User: The target is citrate lyase ACP from Euryarchaeota: MIKKIGESGDVKSKNDVYVKIEPSDKLVIKVETPLFDLFGEKITEEVKEVLDEFNIKKAFVTVIEKNALDFVLQARVEDALRNALGERDEVQT

The starting binder is a nanobody: QVQLQESGGGLVQAGGSLRLSCAASGSVSSIYRMGWYRQAPGKQRELLASINTYGSTYYADSVKDRFTISRDNAKNTVYLQINSLKPEDTAVYYCNSGILEGNVYEDDYWGQGTQVTVSS

Structure prediction before any mutation:
């Protein structure tokens, strides 16, 4: 269950992915990328896959992607999600 | 708007099989992903399987060797074949749908559920 807003990445960076996850009554994934017609469905699918792995059924996810590599997206989604679940406080290993 | 109707549930002996169906109507061209969940009494609803519009599938580890999801695009219907049923599979089975319109995906569309009861 999403407990708070979790964020990862720099919304101002032109070569990064910004992910925000917030509590919601339903599952919504909004993807902002200048190349949505080419990559939007893949980005949406990757977000959904991470949420399914964590058994998250309700969240509002915002993704802002600008020429990031694929592995950065998955890492940003997981990082934002762990923050939103209250799992990520200080130390990361 | 998407409407979902499940069917195919019922009472079955342990070791038996059922095929559940979920027919979609309404704004079916926007459907990107359909899936099956179940909820047993006193437990949280859990994802079992899903399939996207391109035929890519997902299965929960607990069911991947017994359950098969498939889709008939001409009928806007997804099926869940559930084999080797056990009493612990007793639950209400829900169909779920996610739509993609523009750059927003939303999967808050649910059927009313169909009861599956597995007896010893």
């Amino acid at each position: 269950m999403i407990k708070k807003i979790g964020e990862s990445g720099d919304v101002k960076s032109k070569n990064d992915v910004y992910v925000k996850i917030e509590p919601s009554d339903k599952l919504v994934i909004k993807v902002e990328t200048p190349l949505f017609d080419l990559f939007g469905e893949k980005i949406t699918e990757e977000v959904k896959e991470v949420l399914d792995e964590f058994n998250i059924k309700k969240a509002f996810v915002t993704v802002i992607e600008k020429n990031a590599l694929d592995f950065v997206l998955q890492a940003r989604v997981e990082d934002a999600l762990r923050n939103a679940l209250g799992e990520r406080d200080e130390v990361q290993t | 708007q998407v409407q979902l109707q499940e069917s195919g549930g019922g009472l079955v002996q342990a070791g038996g099989s059922l095929r559940l169906s979920c027919a979609a109507s309404g704004s079916v061209s926007s459907i990107y992903r359909m899936g099956w969940y179940r909820q047993a009494p006193g437990k949280q609803r859990e994802l079992l399987a899903s399939i996207n519009t391109y035929g890519s599938t997902y299965y929960a580890d607990s069911v991947k060797d017994r359950f098969t999801i498939s889709r008939d695009n001409a009928k806007n219907t997804v099926y869940l074949q559930i084999n080797s049923l056990k009493p612990e599979d007793t639950a209400v089975y829900y169909c779920n749908s996610g739509i993609l319109e523009g750059n927003v995906y939303e999967d808050d569309y649910w059927g009313q559920g169909t009861q599956v009861t597995v007896s010893s």

Where is the site?

Expert: It spans target strand residues L27 to E32, helical residues including F36, E41, T44, E45, K48 and D52, and loop residues such as K26 and K57. The binder's CDR3 pairs with the strand, while CDR1 and CDR2 face the helical surface. Numbering is sequential along each chain, not an antibody scheme. All structures and binding effects are computational predictions, not experimental measurements.

User: Do Y to K at position 32 and Y to L at 105 make a better binder?

Expert: No, it is predicted to be far poorer. Binder Y32 hydrogen-bonds to target E45, and binder Y105 lies against target I29, T44 and K48. The variant cannot be placed reliably, and neither substitution can be blamed alone. The start remains the template, the best design so far.

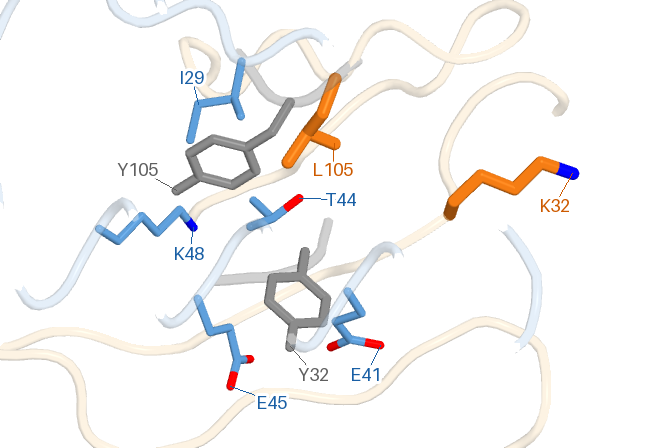
Positions 32 (Y to K) and 105 (Y to L) with target I29 and E45, showing old side chains gray, new ones orange and target residues blue. These views use one predicted model apiece and draw its polar contacts as dashes; some don't hold up in repeat predictions, and the text doesn't count them.

User: Sort Y to F at position 32 with L to V at 100: stronger, weaker or unchanged?

Expert: Much weaker, by prediction. Binder F32 still touches target E41 but lacks the hydroxyl to bond with target E45. The shorter binder V100 loses leucine's contact with E41. Either loss could matter.

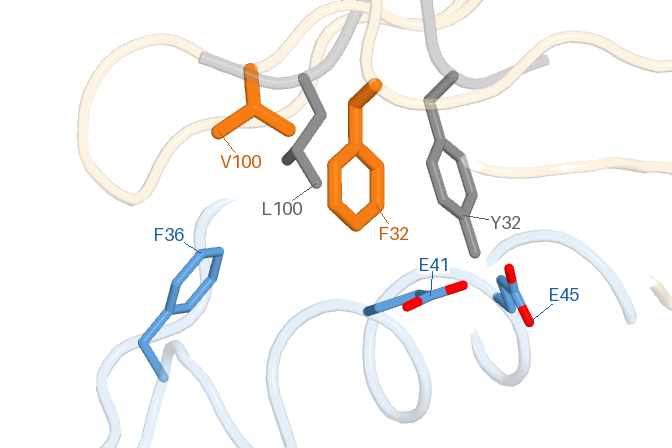
Positions 32 (Y to F) and 100 (L to V) near target F36, E41 and E45.

User: Does N to Y at position 103 with E to K at 106 lose affinity?

Expert: Yes, predicted affinity falls sharply. Binder N103 hydrogen-bonds to target V31, and binder E106 forms a salt bridge with target K26. Lysine might repel K26, but the variant's placement is too uncertain to tell.

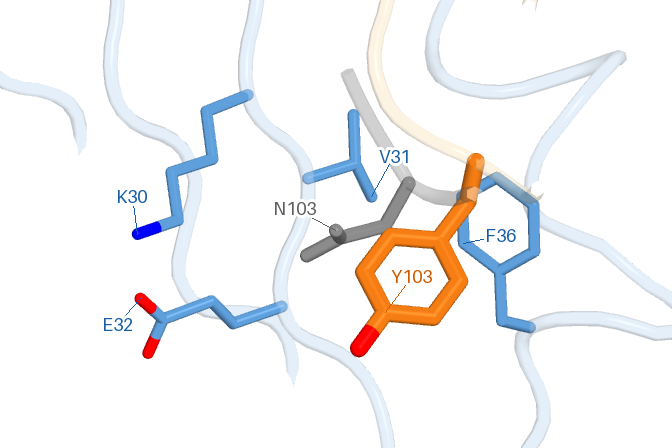
N to Y at position 103, overlaid on the template's pose near target V31 and F36.

User: Is the binder better with Y to S at position 54, G to S at 102, Y to H at 105 and D to E at 108?

Expert: No, it is modelled as far poorer. In the template, these binder residues respectively bond to target E41, graze F36, pair with I29 and touch K26. No dependable arrangement emerges, so the cause is unresolved.

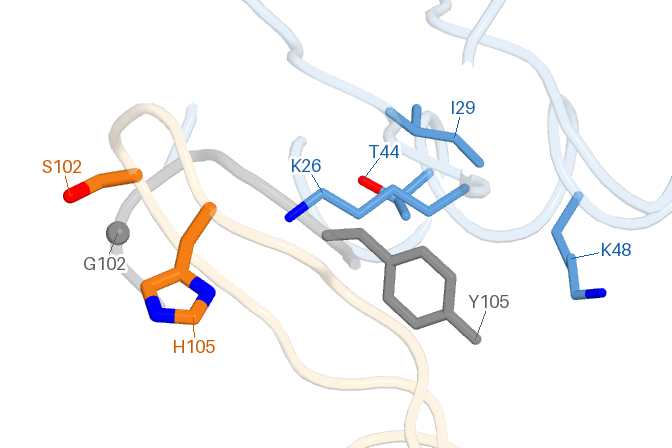
Positions 102 (G to S) and 105 (Y to H), overlaid on the template's pose with target I29, T44 and K48.

User: Is R to G at position 33 with V to G at 104 stronger, weaker or unchanged?

Expert: Much weaker, as computed. Binder R33 forms a salt bridge with target E45, and binder V104 rests on target K30. Glycine removes both side chains and may loosen the loops, which could explain why no clear binding mode appears.

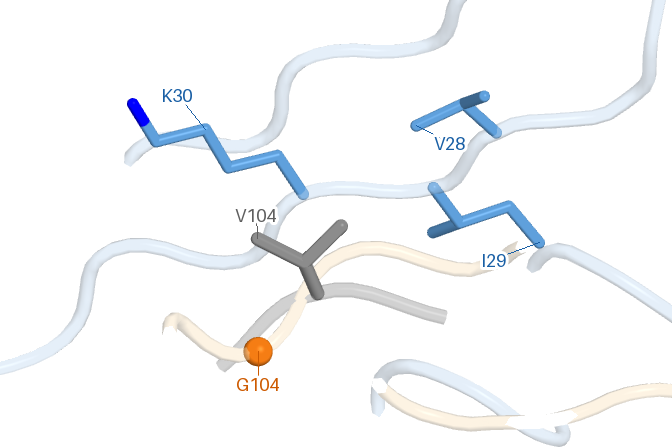
V to G at position 104, overlaid on the template's pose near target K30.

User: Does Y to L at position 32 lose affinity?

Expert: No, it gains predicted affinity and becomes the template. Binder L32 gives up the hydrogen bond to target E45 but packs against E41, E45 and now T44. Binder L100 also reaches target F36, while some packing elsewhere is lost. Leucine may fit this helix better than an aromatic ring.

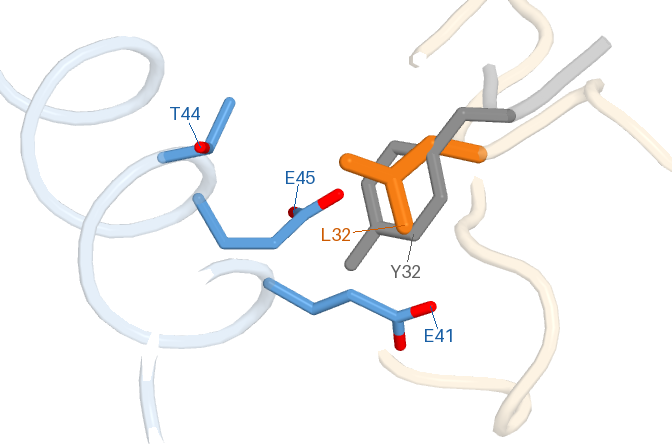
Y to L at position 32 beside target E41, T44 and E45.

User: Does Y to R at position 105 make a better binder?

Expert: No, it is predicted to be far poorer. Binder Y105 spans target strand residue I29 and helix residues T44 and K48. A positive charge may be unwelcome beside K48, though the variant has no trustworthy placement to confirm this.

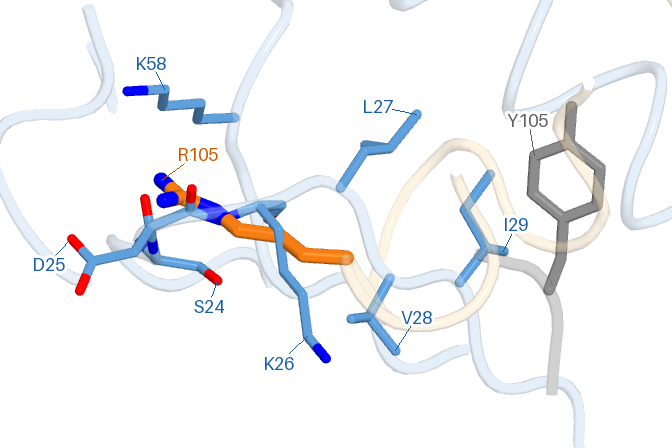
Y to R at position 105, overlaid on the template's pose with target K26, L27 and I29.

User: Sort T to K at position 53, I to E at 99, V to I at 104 and D to E at 107, taken together: stronger, weaker or unchanged?

Expert: Stronger in the prediction, so all four join the template. Binder K53 adds a salt bridge to target E41, where threonine has no lasting contact. Binder E107 keeps the bridge to target K48 and gains a backbone bond to target L27. Binder I104 touches target K30 as valine does, and position 99 still has no stable contact. Binder D108 also gains a bridge to target K26. Charge pairing plausibly helps, but this trial isolates no substitution.

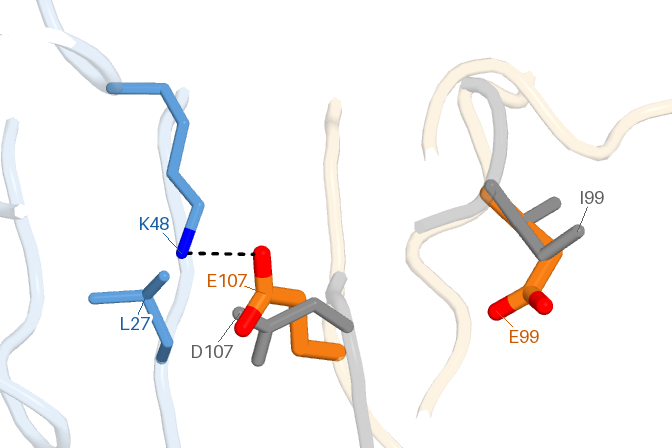
Positions 107 (D to E) and 99 (I to E) with target L27 and K48.

User: Does Y to F at position 105 lose affinity?

Expert: Yes, computed affinity drops steeply. Binder F105 keeps the backbone bond to target I29 and the packing against I29 and T44, and adds K48. Elsewhere, binder R33 and D108 lose packing against target K48 and K26, respectively. Tyrosine's hydroxyl seems to matter, but the contacts do not show why.

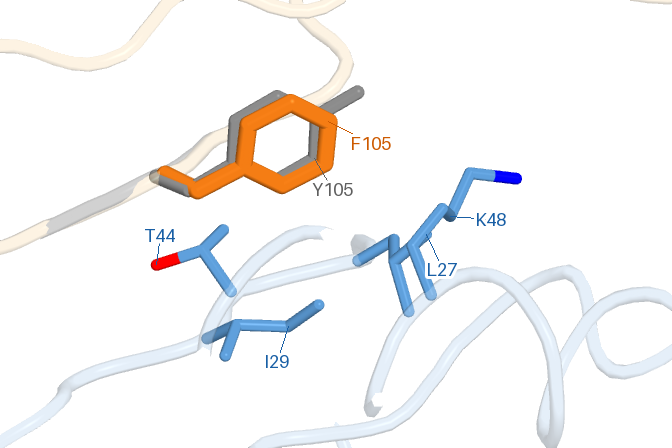
Y to F at position 105 beside target I29, T44 and K48.

User: Is the binder better with N to Y at position 103 alone?

Expert: No, it is expected to be much poorer. Binder N103 hydrogen-bonds to the backbone of target V31 and leans on target F36, whereas the variant finds no reliable fit. A bulky, rigid ring may disturb this end of the strand pairing.

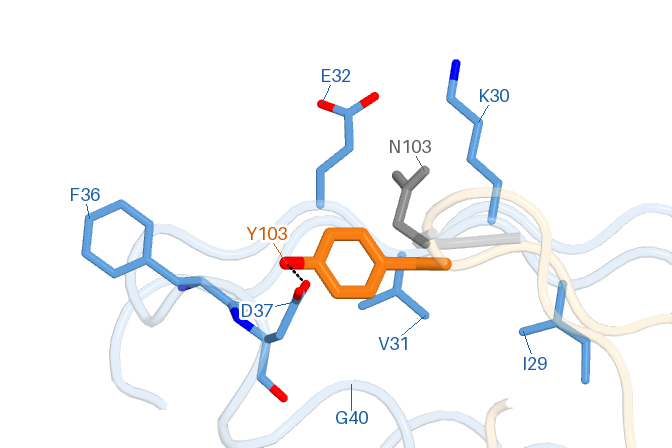
N to Y at position 103 near target V31, E32 and F36.

User: Is L to I at position 100 with Y to T at 105 stronger, weaker or unchanged?

Expert: Far weaker, as modelled. Binder L100 lies against target F36 and E41, and binder Y105 against target I29 and T44. Threonine may be too short to replace the ring, but the variant's position is uncertain and isoleucine could contribute.

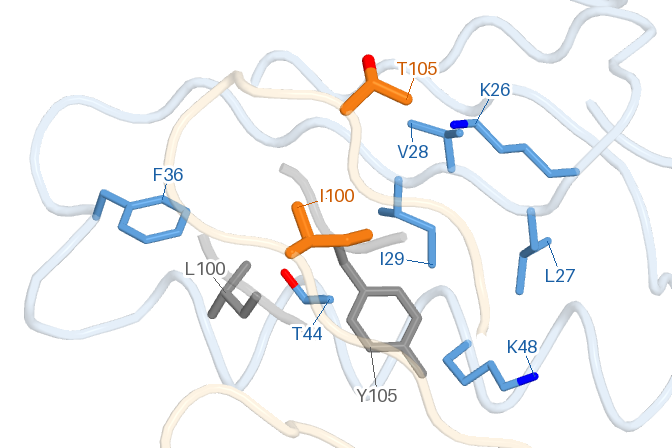
Positions 100 (L to I) and 105 (Y to T), overlaid on the template's pose with target I29, F36 and T44.

User: Does Y to T at position 105 with E to P at 106 lose affinity?

Expert: Yes, a large loss is predicted. Besides the ring of binder Y105, this removes the glutamate that bridges to target K26 and touches V28. Proline may also distort the paired strand, though no convincing complex emerges to show it.

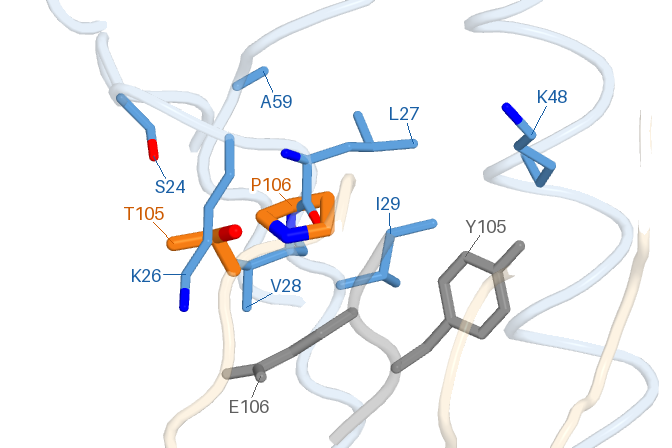
Positions 105 (Y to T) and 106 (E to P), overlaid on the template's pose with target K26, V28 and I29.

User: Do N to T at position 52, Y to F at 54, L to F at 100 and D to E at 108 make a better binder?

Expert: No, it is computed to be far poorer. Binder T52 and F54 lose hydrogen bonds to target E45 and E41, respectively, and binder R33 loses its bridge to E45 while sitting near the positive target K48. Binder F100 adds contact with target T44, and binder E108 still bridges to target K26. The polar losses probably outweigh the added packing.

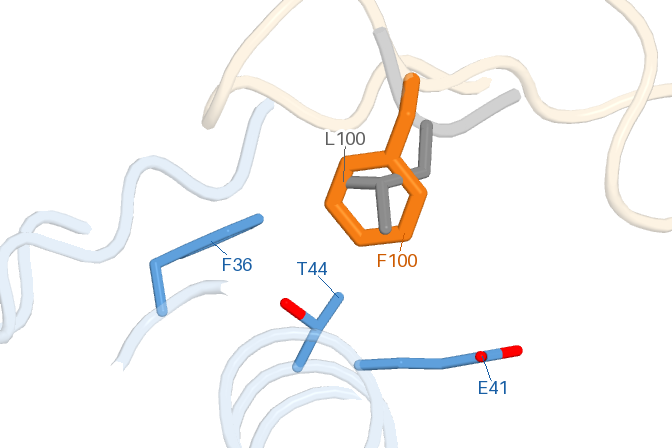
L to F at position 100 beside target F36, E41 and T44.

User: Sort S to N at position 50 with E to R at 101: stronger, weaker or unchanged?

Expert: Stronger, by prediction, and both enter the template. Binder N50 hydrogen-bonds to target D52, which serine only brushes, and binder Y54 regains packing against target E41. Position 101 makes no consistent contact either way. The new bond may help, but so might the charge reversal.

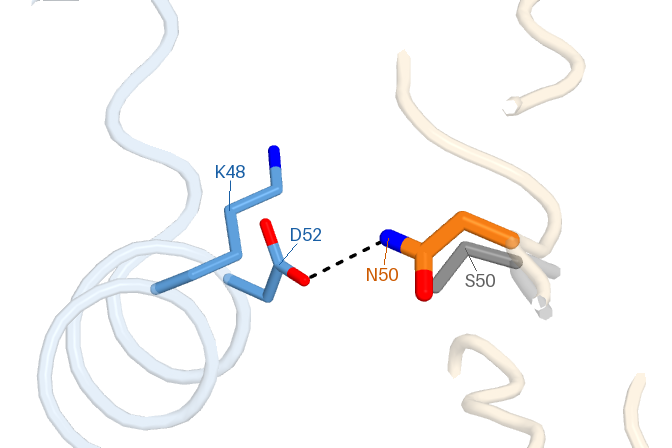
S to N at position 50 near target K48 and D52.

User: Does N to R at position 103 lose affinity?

Expert: No, predicted affinity is about the same, and the template keeps asparagine. Binder R103 retains the backbone pairing with target V31 and contact with target F36, while its side chain bonds to the backbone of target T33 instead of V31. Flexible arginine may adapt where tyrosine cannot.

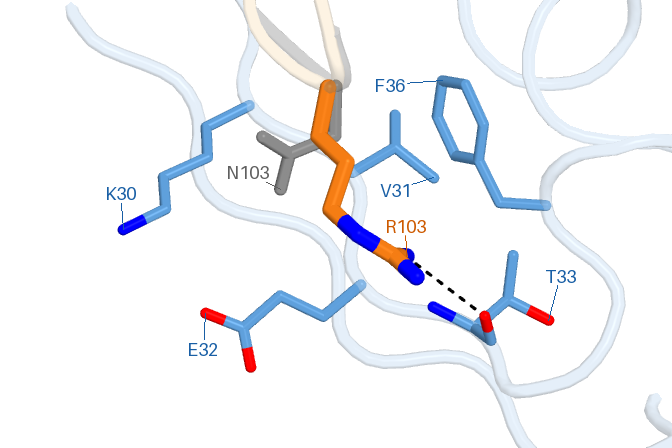
N to R at position 103 beside target V31, T33 and F36.

User: Is the binder better with L to E at position 32 and R to W at 33?

Expert: No, it is modelled as much poorer. Binder E32 loses leucine's contact with target E45 and brings a negative charge close to target E41. Binder W33 touches both glutamates but cannot replace arginine's salt bridge to E45. Both substitutions plausibly worsen the charge match.

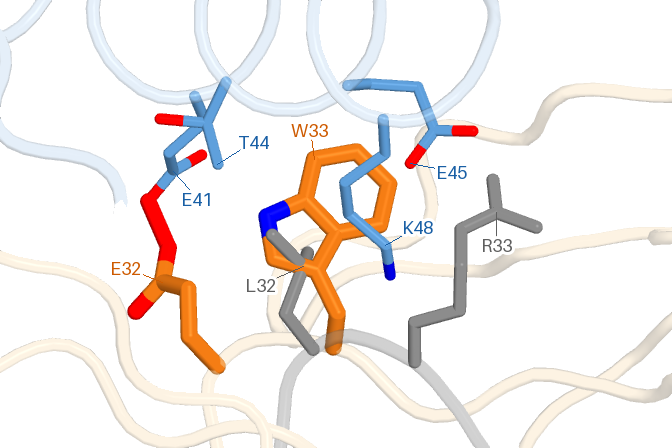
Positions 32 (L to E) and 33 (R to W) near target E41, E45 and K48.

User: Which design is best overall?

Expert: It is the template carrying L32, N50, K53, E99, R101, I104 and E107, which is predicted to bind far better than the start: QVQLQESGGGLVQAGGSLRLSCAASGSVSSILRMGWYRQAPGKQRELLANINKYGSTYYADSVKDRFTISRDNAKNTVYLQINSLKPEDTAVYYCNSGELRGNIYEEDYWGQGTQVTVSS

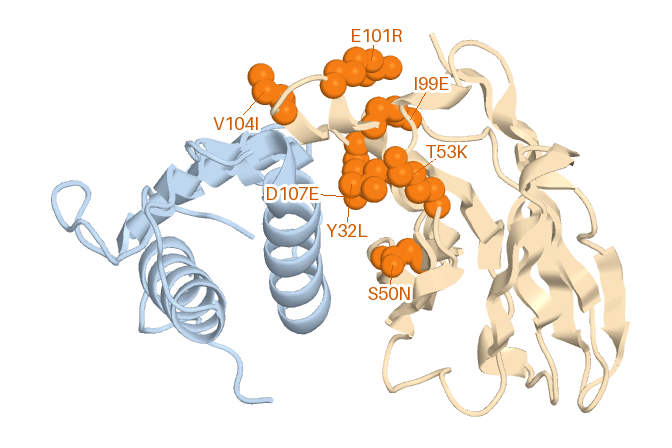
The final complex, with the target pale blue, the binder pale orange and substituted side chains as orange spheres.

User: What does this target want from a binder?

Expert: The predictions favor a CDR3 whose backbone pairs with target V31, I29 and L27 through binder positions 103, 105 and 107. Tyrosine is preferred at 105, even over phenylalanine, while 103 accepts asparagine or arginine. Acidic side chains at binder positions 106 to 108 complement target K26 and K48.

Against the helical surface, they favor leucine at binder position 32 and retaining it at 100. Positive side chains at binder positions 33 and 53 and hydrogen-bond donors at 50, 52 and 54 meet target E41, E45 and D52, although the evidence for these and for 100 comes from combined substitutions.

They argue against replacing binder Y105 or putting tyrosine at 103. Less certainly, they discourage charged residues at 32, glycine or proline within the paired strand, and removing the polar partners of target E41 and E45.